# Side-chain changes in a minibinder against a YceI-like protein

The target was a lipid/polyisoprenoid-binding YceI-like domain-containing protein from Bdellovibrionales.

Target sequence: MKFSIVLLLLSSFAFAEPGVNADFLVTGGKKFTASTKNVKGKVVLQNGEYVAQGIVVNLKELSSGMGLRDDHMRNKYLDVAKYPEAVLVIGKGKGGTGTGKLKYRGVEKEIKGTYKQLNDKEVEAKFDLNLPDYNISGIRYMGIGVKDTVNVRVVVPLEKGPATAAAPPVKK

Starting binder sequence: SLSEEEREALFKKAARYTREFIAFAKETIEERGSEAIRQAMEKAKRLFVEVKKSYGESPEAFLRAYRELMDVMRSA

Computed backbone of the complex, before any changes:
């Protein structure tokens, strides 16, 4: 009885965390997901527009759950020692779609995608990356190739800015 | 020189990576067949035996076996 009540109370403090999930499509119809929770920054809702601020992904912690695969990806293709971060230089969205400019491996490229507000505190964005745009191509491991397109899902904190968006009139 | 803690960390990494490599290689061979991957898997098994044997004997021999093992698995 007591232990059941304590467990319920402890579970009420669980929080979702920001993170990145990147789906790599493998030749032959399989996929693997590399993910990290090491994402800095936020999205601010201001005057009906979602604006990204300070979004930086630390690629050194990107993991697929298989250490050898992670080591291969980090060192041979992503070169995380030289390029440890992906930075969203600008990002904004309205009406469920958004655009931004992603800097990675010394290259800045426009990205386009969709977003939705998951709850009062989080926004989810989805977009595709074309790896050759960042000088990454020919990913192979044990003769198994990875397609050029990566499907990315990212969750970041949402903050309401000091916007003066009109509140509904208070009823009297 | 290589500390005991560093050698133990490298050994644990070698053991983990070799286990992952063998499992993935077996799956790949079963799905596609590949004599090259079969040969790489057998070479990795032999090199990990050398890593185990050299672990307590010589830091230089251990590092040589370790590097060769990692090279086989990374270049597959």
């Amino acid at each position: 009885m007591k232990f059941s009540i304590v467990l319920l109370l402890l579970s009420s403090f669980a929080f979702a965390e920001p993170g990145v999930n990147a789906d790599f499509l493998v030749t032959g119809g399989k996929k693997f997901t590399a993910s990290t929770k090491n994402v800095k920054g936020k999205v601010v809702l201001q005057n009906g527009e979602y604006v990204a601020q300070g979004i930086v992904v630390n690629l050194k912690e990107l993991s697929s759950g298989m250490g050898l695969r992670d080591d291969h990806m980090r060192n041979k293709y992503l070169d995380v020692a030289k390029y440890p971060e992906a930075v969203l230089v600008i990002g904004k969205g309205k009406g469920g779609t958004g655009t931004g400019k992603l800097k990675y491996r010394g290259v800045e490229k426009e990205i386009k995608g969709t977003y939705k507000q998951l709850n009062d505190k989080e926004v989810e964005a989805k977009f595709d990356l074309n790896l050759p745009d960042y000088n990454i191509s020919g990913i192979r491991y044990m003769g198994i190739g990875v397609k050029d397109t990566v499907n990315v899902r990212v969750v970041v904190p949402l903050e309401k800015g000091p916007a003066t968006a009109a509140a509904p009139p208070v009823k009297k | 020189s290589l500390s005991e803690e560093e050698r133990e960390a490298l050994f644990k990494k070698a053991a983990r990576y070799t286990r992952e490599f063998i499992a993935f290689a077996k799956e790949t061979i079963e799905e596609r067949g590949s004599e090259a991957i079969r040969q790489a898997m057998e070479k990795a098994k032999r090199l990990f035996v050398e890593v185990k044997k050299s672990y307590g004997e010589s830091p230089e021999a251990f590092l040589r076996a370790y590097r060769e093992l990692m090279d086989v698995m990374r270049s597959a």

All structures and binding effects described here were predicted by computation, not measured in the laboratory.

## Helix 1 and the binder's C-terminus

In terms of predicted binding, changing the binder's tyrosine 17 to aspartate was a step backward from the starting design, which remained the reference. Tyr17, on helix 1, had rested against the target's Gly67, Leu68 and Asp71, hydrogen bonding to Asp71 and the Gly67 backbone. The mutant could not be placed reliably. Aspartate probably lacked the ring's reach and surface, and may have been repelled by Asp71.

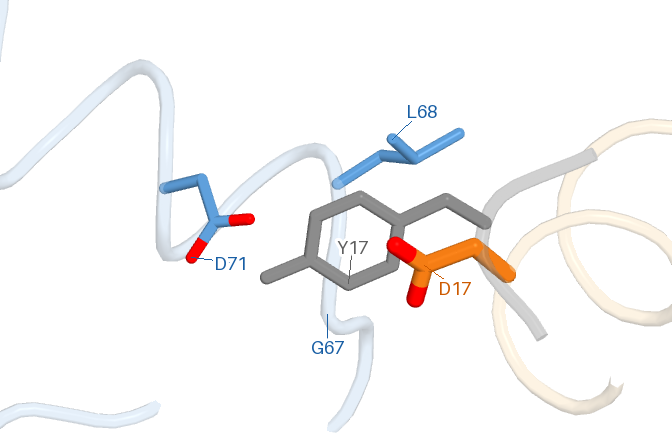
Tyrosine 17 to aspartate near the target's Gly67, Leu68 and Asp71, with the old side chain gray, the new one orange and target residues blue. Only one of the repeated predictions is pictured each time, with dashes for its possible hydrogen bonds; the text counts only contacts that most of the models share.

Computationally, the mutant carrying arginine 74 to methionine and alanine 76 to tryptophan bound more favorably than the reference and replaced it. On helix 3, Met74 traded a salt bridge with the target's Asp71 for packing against Leu68, Asp71 and His72 and a backbone hydrogen bond to His72. The terminal Trp76 kept alanine's backbone hydrogen bond to the target's Met142 and also covered Met142 and Gly143. Added nonpolar contact plausibly outweighed the lost charge pair, although neither change was tested alone.

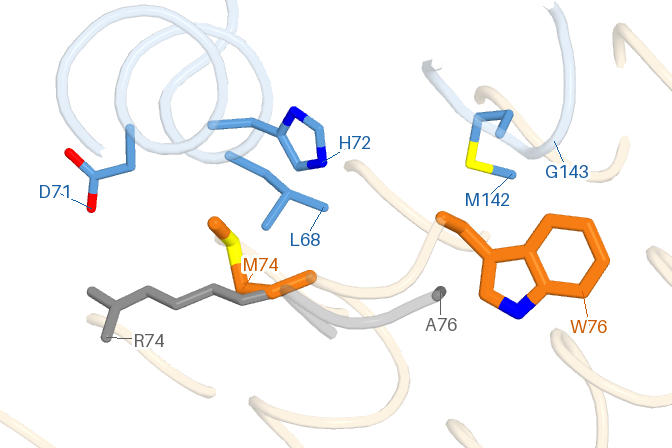
Arginine 74 to methionine and alanine 76 to tryptophan, with the target's Leu68, Asp71, His72, Met142 and Gly143.

Alanine 25 to leucine and glutamate 31 to aspartate were evaluated together, and the predicted effect on binding was unfavorable. Leu25, like alanine, only grazed the target's Met142. Glu31 had formed a salt bridge with Lys30 on a target strand, whereas Asp31, perhaps too short, made no lasting contact. The binder's Arg32 also lost its packing against the target's Ile144.

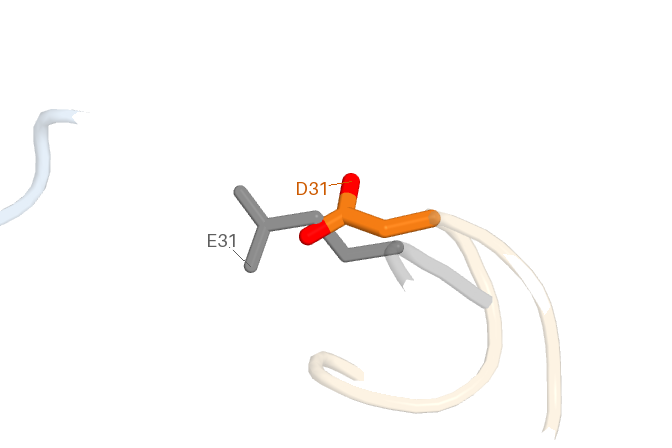
Glutamate 31 to aspartate, with the old binder laid onto the new pose and no target residue close enough to draw.

## The surface facing Leu68, Met142 and Ile144

Predicted binding deteriorated sharply after changing tyrosine 17 to serine and phenylalanine 21 to tyrosine. No dependable complex emerged. Serine was presumably too small to cover the target's Gly67 and Leu68, while Tyr21 added a hydroxyl to a ring that had lain against the nonpolar Leu68 and Met142. Either could have contributed.

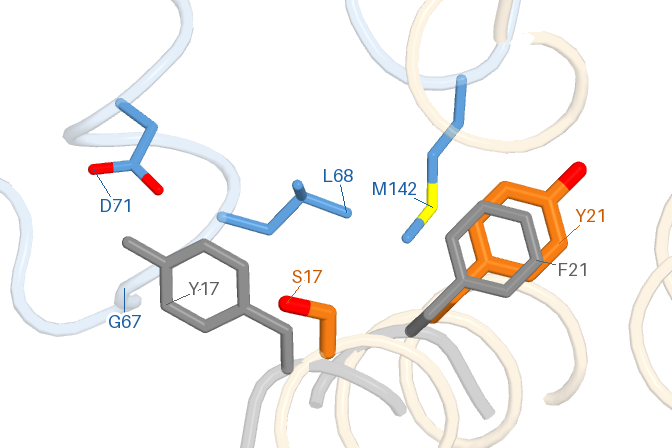
Tyrosine 17 to serine and phenylalanine 21 to tyrosine, with the target's Gly67, Leu68, Asp71 and Met142.

Phenylalanine 21 to methionine with isoleucine 37 to lysine was a setback in modelled binding. Met21 kept contact with the target's Met142 but not Leu68. On helix 2, Ile37 had brushed Met142, and Lys37 brought a charge to the edge of Met142 and Ile144 with no evident partner. The binder's Phe24 gained packing against Ile144 as Arg32 lost it. This mutant alone could not separate the two changes.

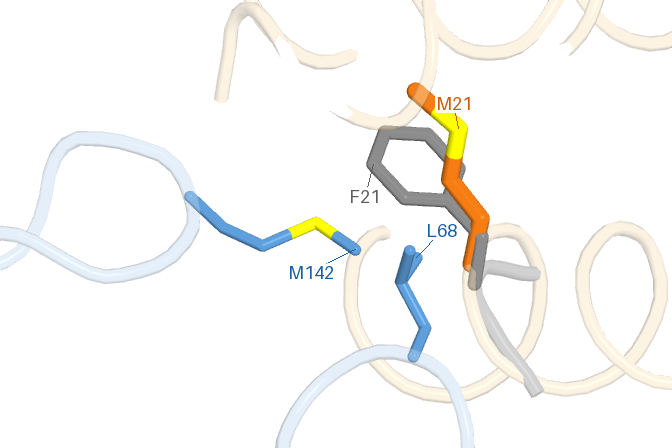
Phenylalanine 21 to methionine, with the target's Leu68 and Met142.

The binder carrying tyrosine 17 to arginine and threonine 28 to tyrosine was computed to bind far less favorably than the reference. Its position on the target was uncertain. Arginine could in principle pair with the target's Asp71, but it removed the aromatic ring. Tyr28 introduced considerable bulk where threonine had only skimmed the target's Ile144.

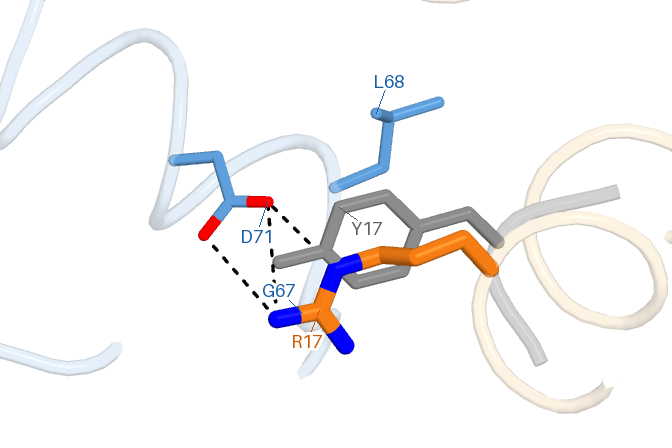
Tyrosine 17 to arginine, with the target's Gly67, Leu68 and Asp71.

Threonine 28 to valine and glutamine 39 to glutamate were assessed together, and the prediction was favorable, making this mutant the reference. Valine has nearly the shape of threonine, with a methyl in place of the hydroxyl, and it turned a marginal contact with the target's Ile144 into packing. Position 39, on helix 2, made no steady contact before or after. The better nonpolar match at 28 was thus the likelier explanation, though it was not isolated.

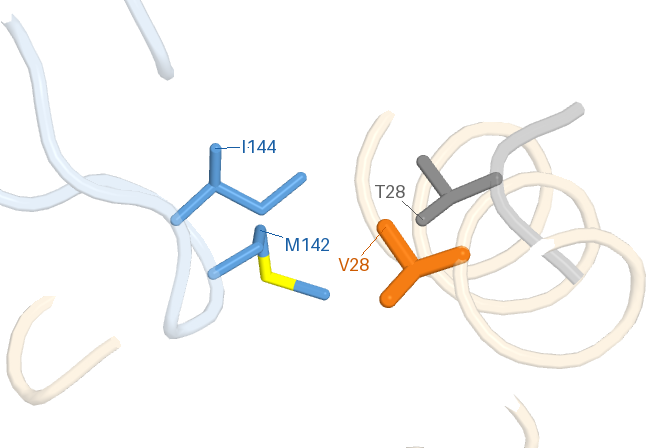
Threonine 28 to valine, with the target's Met142 and Ile144.

Modelled binding improved after phenylalanine 21 to methionine alone, and the change was carried forward. This time Met21 lay against both Leu68 and Met142 of the target, as phenylalanine had. New backbone hydrogen bonds linked the binder's Met73 to the target's His72, and Met74 to the target's Lys76. The flexible side chain may have let helix 3 settle differently. The result cast suspicion on Lys37 in the earlier pair, although the reference had since changed.

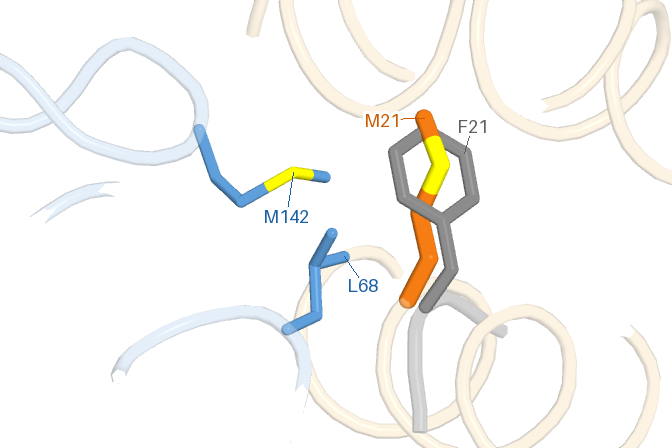
Phenylalanine 21 to methionine, with the target's Leu68 and Met142.

## Contacts around the Gly67 helix

In predicted binding, tyrosine 17 to arginine with tryptophan 76 to alanine was a large step backward. Arg17 packed against the target's Gly67 and Leu68 and formed a salt bridge with Asp71, but lacked tyrosine's hydrogen bond to the Gly67 backbone. Ala76 kept the backbone bond to the target's Met142 and touched Tyr141 and Met142. The binder's Glu20 gained contact with Gly67 and its Met73 bonded to Tyr141, but the recently gained helix 3 bonds to His72 and Lys76 disappeared. A new salt bridge apparently could not offset the removal of both aromatic side chains.

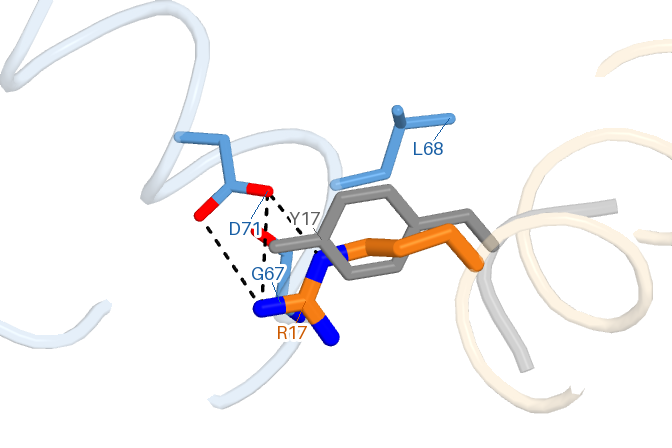
Tyrosine 17 to arginine, with the target's Gly67, Leu68 and Asp71.

Computationally, the mutant with arginine 16 to alanine and tyrosine 17 to threonine bound much more poorly than the reference. It had no well-defined placement. Arg16 had made only slight contact with the target's Gly67, so the loss of Tyr17 was the more probable cause. Threonine retained a hydroxyl, but held it much closer to the binder's backbone.

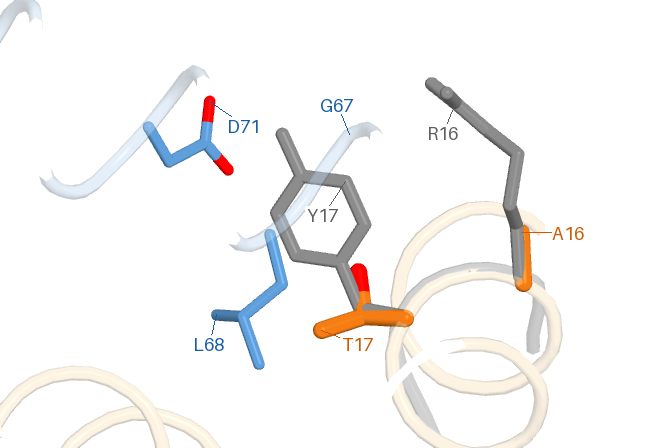
Arginine 16 to alanine and tyrosine 17 to threonine, with the target's Gly67, Leu68 and Asp71.

For glutamate 20 to proline with tryptophan 76 to glutamine, the computed effect on binding was strongly unfavorable. The complex could not be modelled with confidence. Glu20 had leaned on the target's Met66 and hydrogen bonded to the backbone of Gly67 and Leu68. Proline could not supply those bonds and risked distorting helix 1, while glutamine removed the ring that had covered the target's Met142.

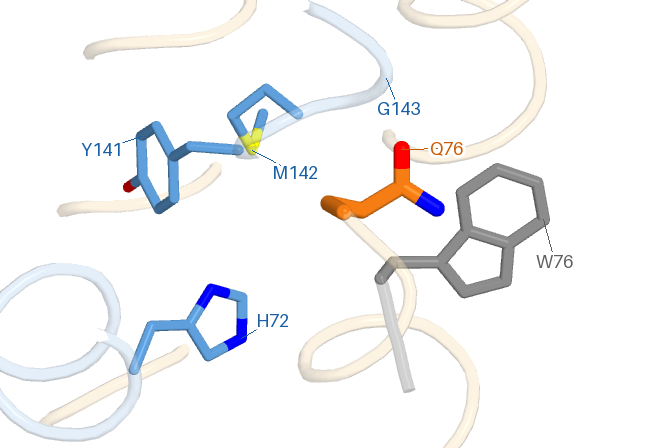
Tryptophan 76 to glutamine, with the target's His72, Tyr141, Met142 and Gly143.

Expected binding fell steeply after glutamate 20 to proline and glutamate 31 to alanine. Again no reliable arrangement was found, this time with the binder's Trp76 intact. Alanine removed the partner of the target's Lys30, but the proline shared with the previous mutant pointed to position 20.

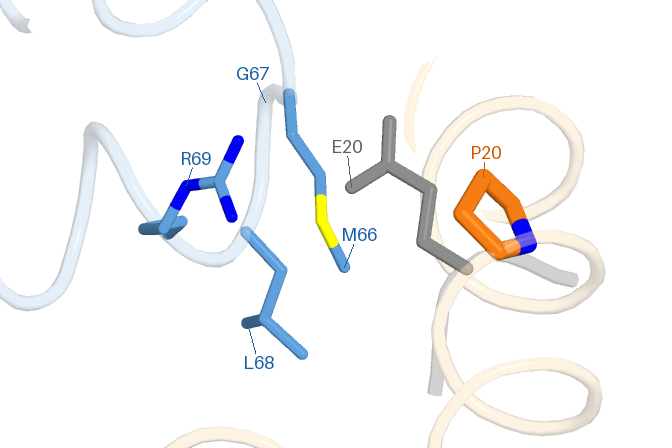
Glutamate 20 to proline, with the target's Met66, Gly67, Leu68 and Arg69.

Glutamate 20 to glutamine with methionine 74 to arginine was a major loss in predicted binding. The binding mode was unresolved. Glutamine preserved length and suits a helix, so the missing charge may have mattered: a carboxylate is a strong acceptor for backbone NH groups near the start of a helix, such as those of the target's Gly67 and Leu68. However, the mutant also gave up Met74, which had packed against the target's Asp71 and His72.

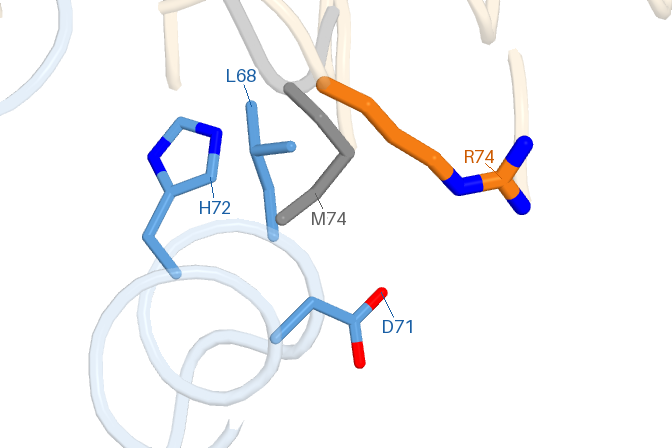
Methionine 74 to arginine, with the target's Leu68, Asp71 and His72.

The binder carrying glutamate 20 to arginine, glutamate 31 to glutamine and isoleucine 37 to threonine was modelled to bind far worse than the reference. It yielded no trustworthy complex. The changes reversed the charge facing the target's Gly67 and Leu68, neutralized the partner of Lys30, and put a smaller, polar group where Ile37 now packed against Met142. Their shares of the loss could not be separated.

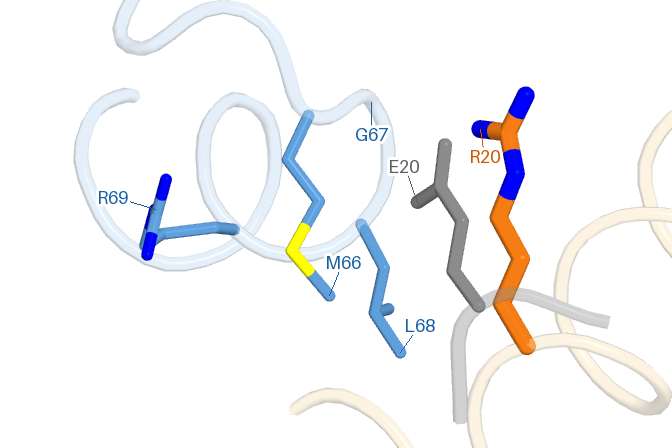
Glutamate 20 to arginine, with the target's Met66, Gly67, Leu68 and Arg69.

## Along the length of helix 1

Arginine 19 to glutamate, phenylalanine 24 to threonine and arginine 32 to methionine were evaluated together, and the predicted effect was favorable. This mutant became the reference. Position 19 made no persistent contact in either form. Thr24 kept phenylalanine's contact with the target's Met142 but not Tyr141, and Met32 packed against Ile144 as arginine had, without the charge. The binder's Glu20 gained packing against the target's Gly67 and Leu68 and a hydrogen bond to the Arg69 backbone. The smaller residue at 24 may have let Glu20 seat more closely, but no change could be credited alone.

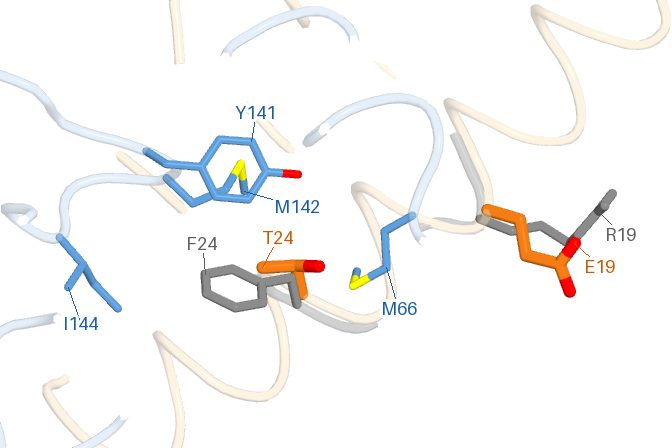
Arginine 19 to glutamate and phenylalanine 24 to threonine, with the target's Met66, Tyr141, Met142 and Ile144.

Computed binding deteriorated markedly after tyrosine 17 to histidine and methionine 74 to arginine. His17 still packed against the target's Gly67 and Leu68 and hydrogen bonded to Asp71 but, like arginine earlier, missed the Gly67 backbone. Arg74 kept the backbone bond to the target's Lys76, lost the packing against Asp71 and His72, and did not restore the original salt bridge. The binder's Glu20 also lost a hydrogen bond to the target's Tyr141.

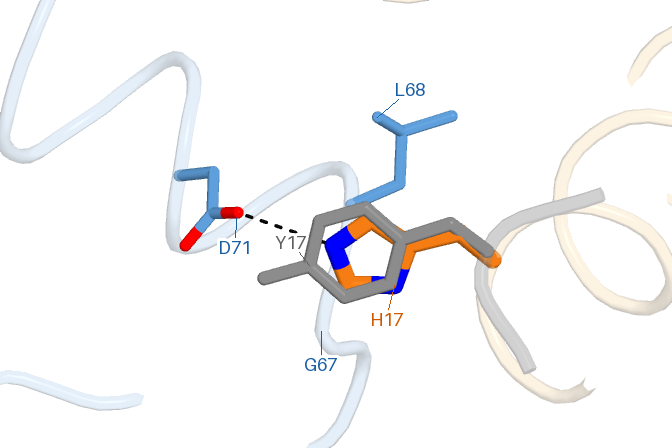
Tyrosine 17 to histidine, with the target's Gly67, Leu68 and Asp71.

In terms of predicted binding, lysine 13 to aspartate fell far below the reference. Lys13 had formed a salt bridge with the target's Asp71, and this single change left the binder without a credible docked position. Replacing an attraction with a likely repulsion was the simplest explanation.

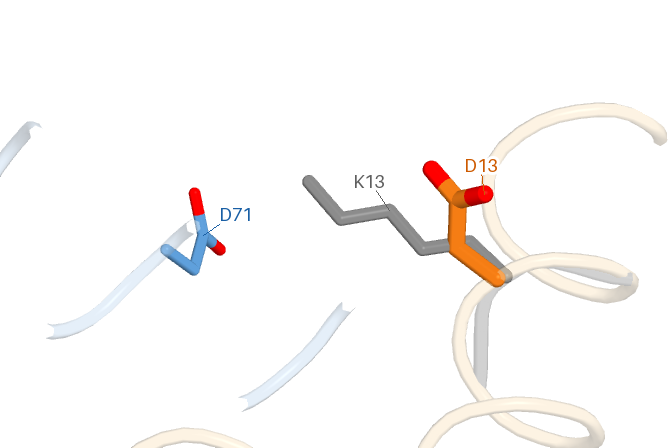
Lysine 13 to aspartate, with the target's Asp71.

Computationally, the mutant with glutamate 20 to leucine, glutamate 31 to isoleucine and serine 75 to asparagine bound much less favorably than the reference. It could not be positioned with confidence. Leucine could not reproduce the hydrogen bonds from Glu20 to the target's Tyr141 and the backbone of Gly67, Leu68 and Arg69, nor could isoleucine pair with Lys30. Ser75 had been only in glancing contact with the target's Lys76, so the lost carboxylates were the likelier cause.

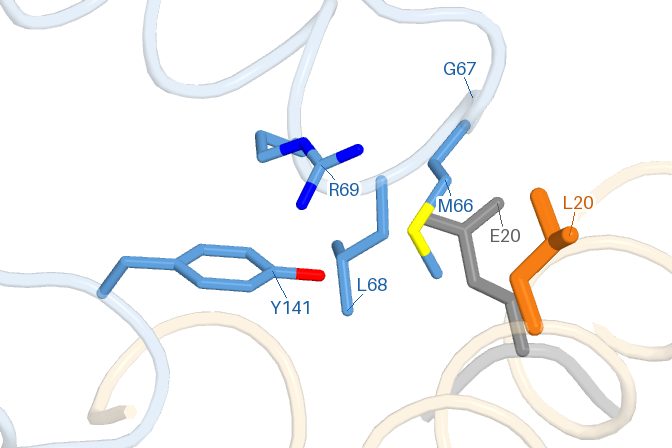
Glutamate 20 to leucine, with the target's Met66, Gly67, Leu68, Arg69 and Tyr141.

## The resulting interface

The best design was the reference that acquired Glu19, Thr24 and Met32, having already gained Met21, Val28, Glu39, Met74 and Trp76. It was predicted to bind far better than the starting design, with a confidently modelled interface.

Final binder sequence: SLSEEEREALFKKAARYTEEMIATAKEVIEEMGSEAIREAMEKAKRLFVEVKKSYGESPEAFLRAYRELMDVMMSW

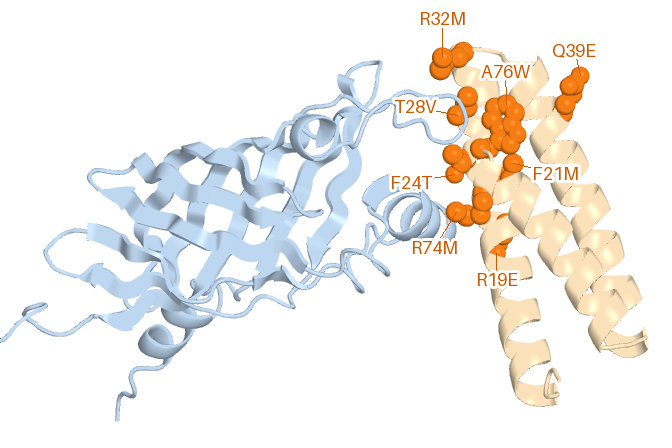
The whole final complex, with the target pale blue, the binder pale orange and side chains that differ from the start as orange spheres.

## What this target wants from a binder

At the target helix beginning with Gly67, the predictions favored precise polar partners: the binder's Lys13 paired with Asp71, Tyr17 covering Gly67 and Leu68 while hydrogen bonding to Gly67 and Asp71, and Glu20 accepting backbone hydrogen bonds from Gly67 through Arg69. Every mutant altering one of these fared worse, although position 20 was never changed alone. Glutamate was also preferred at 31, opposite the target's Lys30, again on the evidence of combined changes.

Over the target's Leu68, Met142 and Ile144, the predictions favored uncharged, mostly nonpolar binder side chains: Met21, Thr24, Val28, Met32 and Ile37. Aromatic rings were not needed at 21 or 24. At the binder's C-terminus, the favored design placed Met73 against the target's Leu68, Met74 against Asp71 and His72, and Trp76 against Met142. Of these residues, only Met21 was introduced and shown to help in the predictions by itself.

The predictions argued against an acidic residue at 13, any tested replacement of Tyr17, and loss of the glutamates at 20 and 31. More tentatively, they disfavored a bulky ring at 28, a polar or charged residue at 37, and arginine in place of Met74.